Editing a nanobody against a phosphopantetheinyl transferase

The surface covered by this nanobody consisted of one face of a helix, a short strand and the loop leading into that strand, all on the phosphopantetheinyl transferase of Gemmatimonas aurantiaca. Every structure was a model, and every effect on binding was predicted by evaluating the modelled interface, with nothing measured.

Target sequence: MHTLATLPRTLSPGHAHLYIVVIADWLPVALDVLQATISAEEQTRMRRFRQHADQERFLVAHGTLRLLLGRHLDREPVRLAFRTGARGKPWIATDTIGDAITEPPLHFNLAHAGGVVVIGIAERPLGVDVEMVPATTTAPDPGPAFDLTQQWVRHEALQKATGLGLGAEILEPQTLDATEASPPLRVVDISLASNLDPARPEQTYAASVAMDASLTTVCTFRLVALSHHP

Starting nanobody: QVQLVESGGGLVQAGGTLKLSCAASGSTSSIFIMAWYRQAPGKQRELVASIFENGRIDYADSVKGRFTISKDNAENTLYLRMNSLKPEDTAVYYCKAISQSGNIFRSYWGQGTQVTVSS

Residues were numbered sequentially along each chain, without an antibody numbering scheme. In the starting model, binder F32 in CDR1 lay against target H155 and L158, while CDR2 met Q151, W152 and H155 on the same helix. In CDR3, binder N103 and F105 formed backbone hydrogen bonds with target V187 and L185 on the strand. Each variant was made from the best design so far, the incumbent, and compared with it.

The first variant combined N54→D in CDR2 with I104→L and F105→I in CDR3, and it ranked far lower. Binder N54 had hydrogen-bonded to target Q151, I104 had rested against R186, and the F105 ring had contacted L158 and V187. The variant could not be placed reliably on the target, so its contacts were unknown and no single edit could be blamed. The starting design stayed the incumbent.

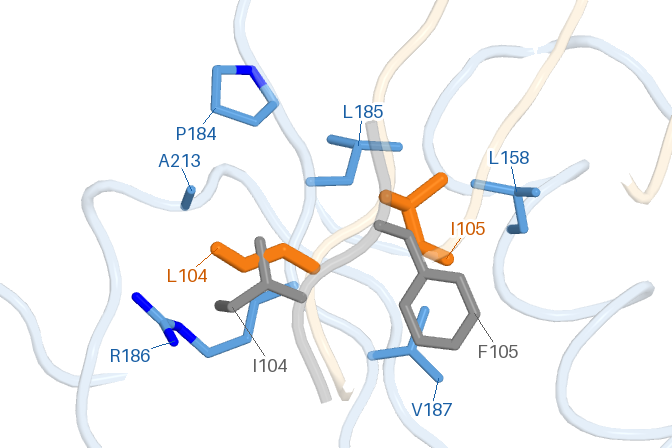
F105→I and I104→L near target L158 and P184 to V187, with old side chains gray, new ones orange and target residues blue. Here and below, any dashes link polar atoms that lie close in one sampled model; a bond that most other predictions lack is treated as absent in the text.

With F32→W in CDR1 and R106→Q and S107→I in CDR3, computed binding went up. Binder W32 kept the contacts with target H155 and L158 and also reached R154. Q106 stayed against P184 and added a hydrogen bond to the S182 backbone. Where S107 had only grazed A181 and S182, I107 met L158 and hydrogen-bonded to S182 through its backbone.

The pose also shifted. Binder K96 gained hydrogen bonds to target H155 and Q159, and R56 gained one to the L148 backbone, while F52 and E53 lost their contacts with H155. More nonpolar packing and new hydrogen bonds plausibly both helped, but the gain belonged to the three edits as a set. This variant became the incumbent.

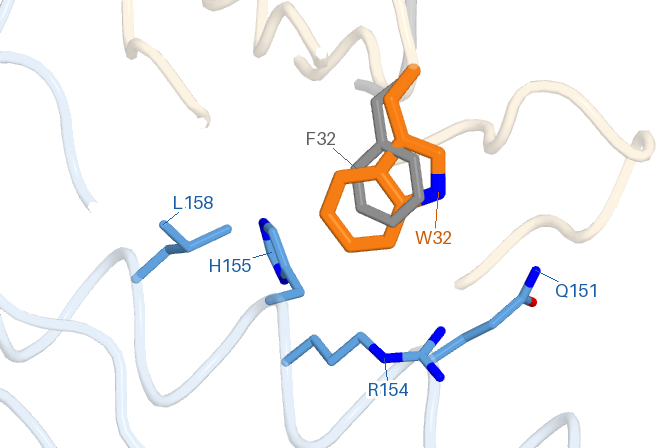
F32→W beside target Q151, R154, H155 and L158.

I107→W was disfavored by the calculation. The indole kept the L158 contact and the backbone bonds to S182, and it spread onto target T162 and L185. Elsewhere, however, the hydrogen bonds from binder K96 to H155 and from R56 to L148 disappeared. The bulky ring may have nudged the binder away from its fit on the helix. I107 was retained.

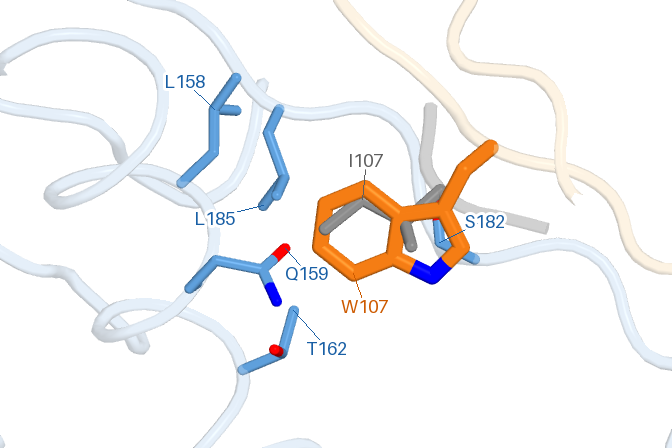
I107→W among target L158, Q159, T162, S182 and L185.

N103→D in CDR3 left computed binding about level. Binder N103 had hydrogen-bonded to target R186, and the aspartate made a salt bridge there instead, keeping the backbone bond to V187. A charge pair must repay the cost of shedding water, which may be why it offered no clear advantage over the neutral bond. The edit was not carried forward.

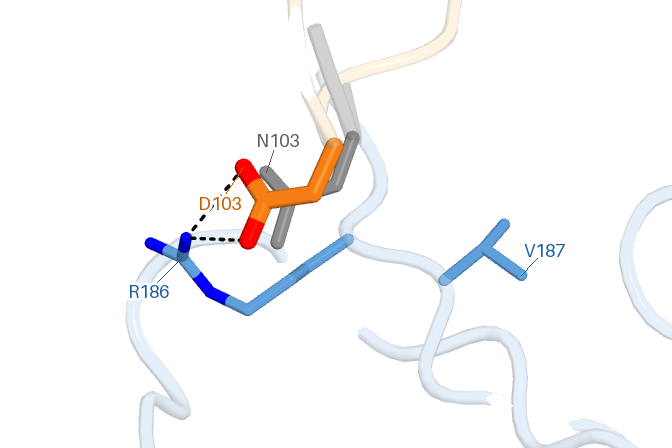
N103→D next to target R186 and V187.

The variant with I107→V ranked about the same as the incumbent. Valine, one carbon shorter, contacted target T162 in place of L158 and preserved the backbone bonds to S182. Either branched aliphatic side chain appeared to suit the space, and the incumbent kept isoleucine.

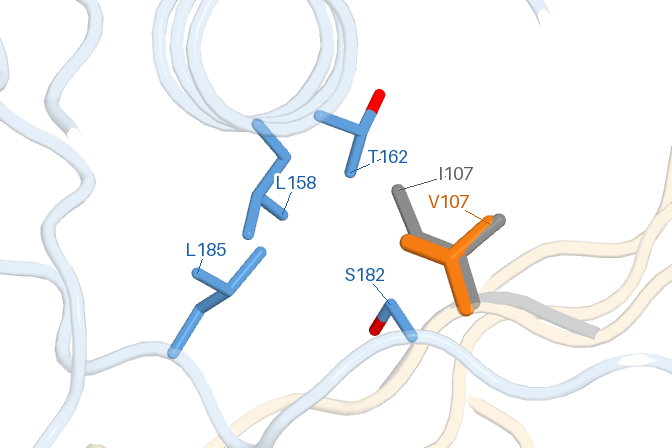
I107→V with target L158, T162, S182 and L185.

Computed binding went down sharply for R56→S in CDR2 together with F105→D and I107→V. No dependable binding geometry emerged. In the incumbent, binder R56 had bonded to the target L148 backbone, and F105 and I107 had both contacted L158. Since I107→V alone had been neutral, suspicion fell on the other two edits or on the combination. Putting aspartate against nonpolar L158 and V187 was a likely cost, though it was not isolated. All three edits were dropped.

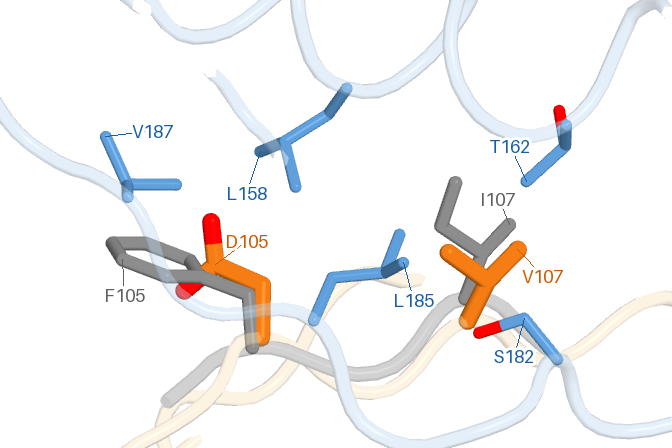
I107→V and F105→D near target L158, T162, S182, L185 and V187, with the variant laid onto the earlier design's pose.

F52→I in CDR2 ranked lower. The phenyl ring had lain against target Q151 and W152, whereas isoleucine only brushed Q151, and binder R56 also lost its bond to L148. The smaller, branched side chain apparently could not cover this part of the helix as a flat ring did. F52 stayed.

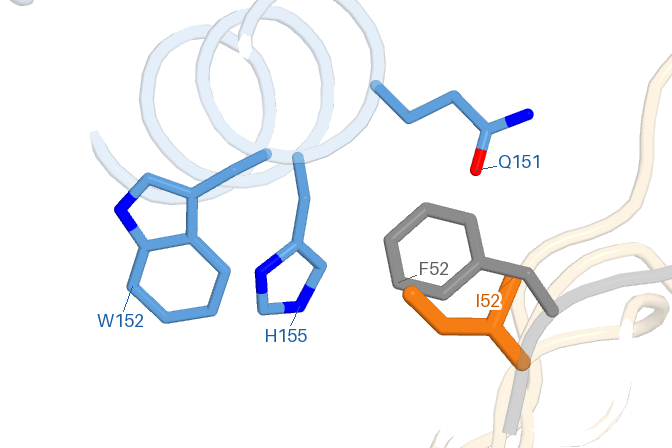
F52→I facing target Q151, W152 and H155.

The calculation disfavored I107→T. Threonine kept the backbone-to-backbone bond with target S182 but lost the other S182 bond and the L158 contact. Binder K96 lost its bond to H155, although F52, R56 and Q106 each picked up a contact. Threonine is close in shape to the tolerated valine, so its polar hydroxyl was the likely drawback in these largely nonpolar surroundings. The incumbent was unchanged.

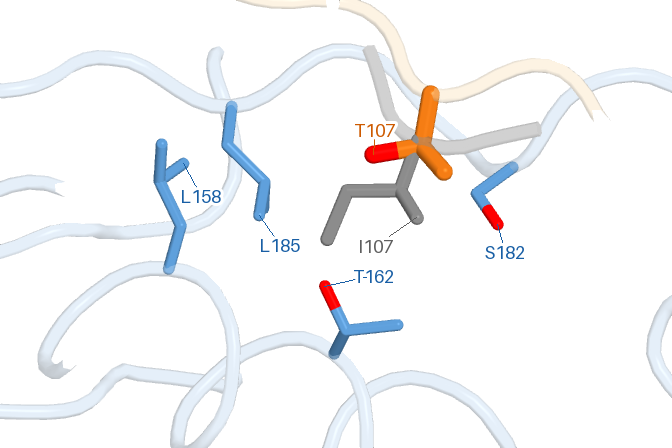
I107→T with target L158, T162, S182 and L185.

A variant carrying S50→K in CDR2 with I104→P and F105→Y in CDR3 ranked far lower. Binder S50 had been at the margin of target W152, I104 had contacted P184 and R186, and F105 had met L158 and V187. The new pose was too uncertain to read. Lysine could have crowded the helix, proline could have distorted the backbone beside the strand, or the tyrosine hydroxyl could have fitted poorly. These possibilities were not separated, and none of the edits was kept.

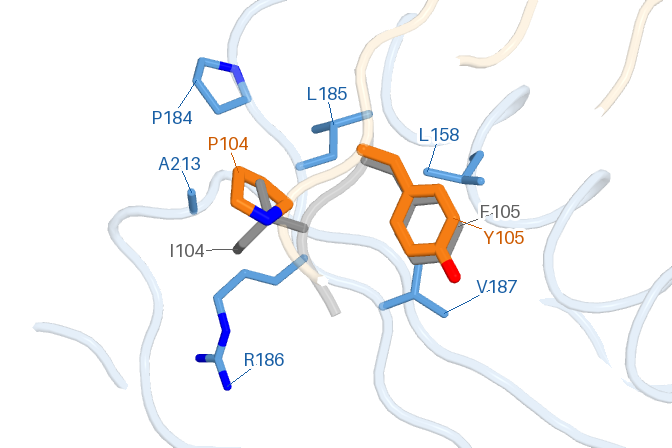
F105→Y and I104→P near target L158, P184 to V187, and A213.

I33→Y in CDR1 was favored by the calculation. Isoleucine had only rested against target H155, while tyrosine both contacted it and hydrogen-bonded to it. Binder F52 regained its H155 contact as well. A neutral ring with a polar tip seemed well matched to histidine, which offers both a flat face and hydrogen-bonding nitrogens. Y33 entered the incumbent.

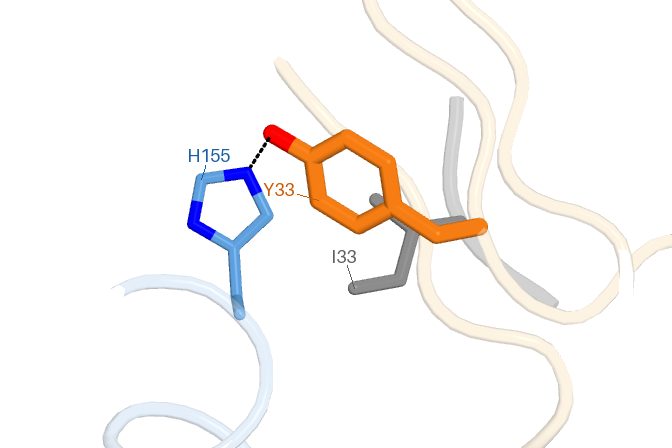
I33→Y against target H155.

After R56→V, computed binding went up. Arginine had lain against target L148 and bonded to its backbone, yet valine made only glancing contact with L148 and Q151. The contacts did not explain the gain. One possibility was that holding a long, charged side chain in place had cost more than its hydrogen bond returned. V56 was carried forward.

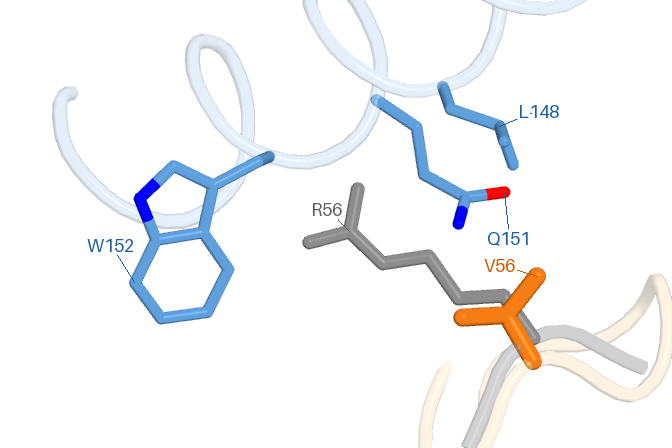
R56→V near target L148, Q151 and W152.

F105→E sent computed binding down by a large margin. Glutamate still contacted target L158 and V187 and kept the backbone bond to L185. On the helix, binder W32 traded R154 for L158, and F52 lost H155. The contacts at position 105 thus looked unchanged, but they now put a carboxylate against two hydrocarbon side chains, probably stripping it of water without supplying a partner. F105 was retained.

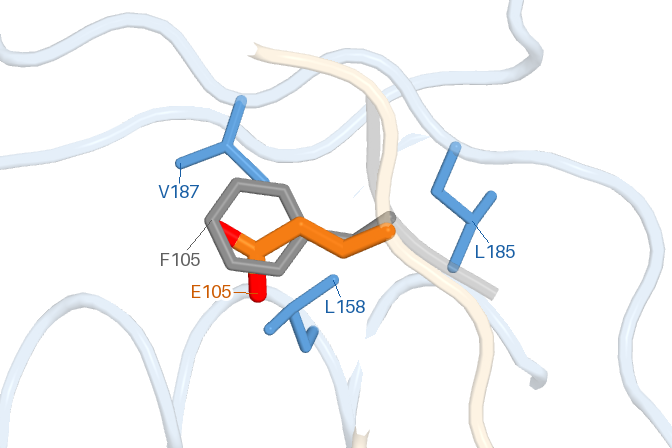
F105→E with target L158, L185 and V187.

Y108→F in CDR3 made no clear difference to the ranking. Both rings lay against target A181, and binder Q111 lost its contact with T179 at no evident cost. The hydroxyl appeared to contribute little, and the incumbent kept tyrosine.

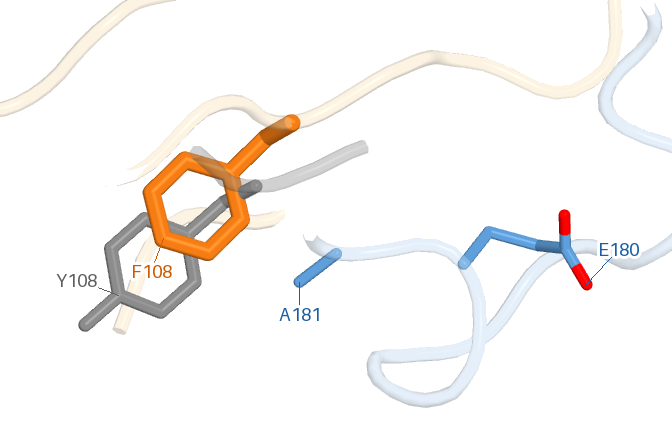
Y108→F beside target E180 and A181.

Y33→R was strongly disfavored by the calculation. Arginine still contacted target H155 and hydrogen-bonded to it. However, binder F52 lost H155, I98 lost L158 and Q111 lost T179, against one new backbone bond from W109 to E180. The hydrogen bond alone was evidently not enough. A flexible cation may have disturbed the surrounding packing, or been unwelcome at a histidine already bonded to binder K96. Y33 stayed.

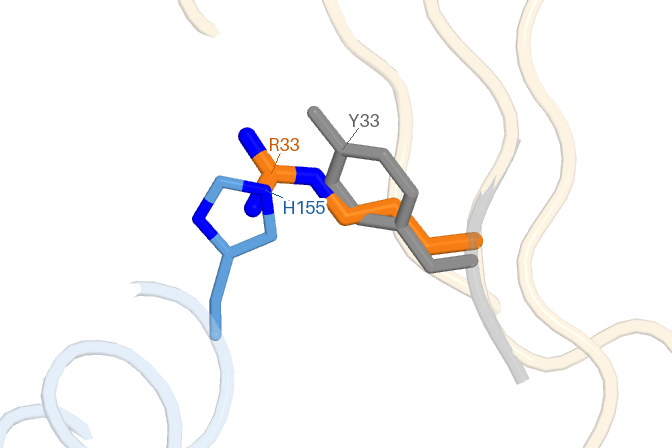
Y33→R against target H155.

The variant with F52→H ranked far lower. Phenylalanine had spanned target Q151, W152 and H155, whereas histidine reached only Q151. Together with the isoleucine result, this suggested that the site needed a ring both broad and nonpolar. The edit was discarded.

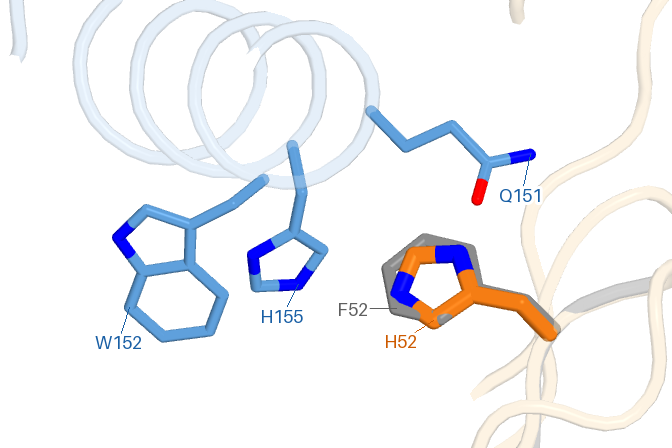
F52→H facing target Q151, W152 and H155.

The best design overall was the incumbent established by R56→V, carrying F32→W, I33→Y, R56→V, R106→Q and S107→I. It ranked far higher than the start, and its interface was predicted with confidence.

Final nanobody: QVQLVESGGGLVQAGGTLKLSCAASGSTSSIWYMAWYRQAPGKQRELVASIFENGVIDYADSVKGRFTISKDNAENTLYLRMNSLKPEDTAVYYCKAISQSGNIFQIYWGQGTQVTVSS

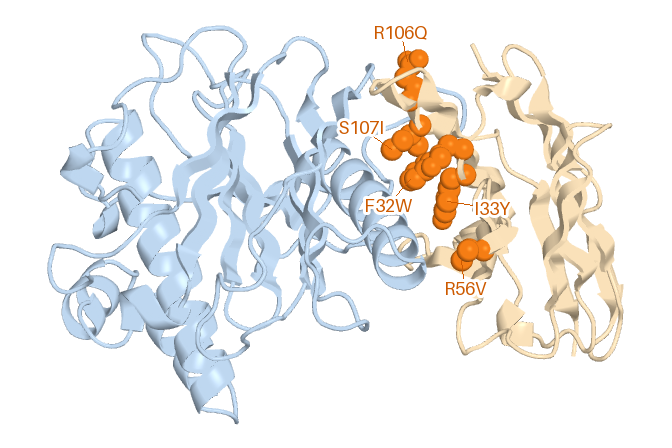
The whole final complex, with the target pale blue, the binder pale orange and side chains that differ from the start as orange spheres.

On the target helix, the predictions favored aromatic cover around H155. Binder Y33 supplied a ring and a hydrogen bond, and F52 supplied a nonpolar ring across Q151, W152 and H155. W32, adopted as part of a set, lay alongside, and K96 bonded to H155 and Q159. Near target L148, valine was preferred to arginine at binder position 56.

Along the strand and loop, the favored design paired its CDR3 backbone with target S182, L185 and V187. It placed F105 against L158 and V187 and a medium aliphatic side chain at 107, where isoleucine and valine did about equally well. Binder position 103 accepted asparagine or aspartate, and 108 accepted tyrosine or phenylalanine. The predictions argued against glutamate at 105, arginine at 33, isoleucine or histidine at 52, and a bulky or polar residue at 107. Every variant that replaced F105 ranked far lower, although only the glutamate was tested alone.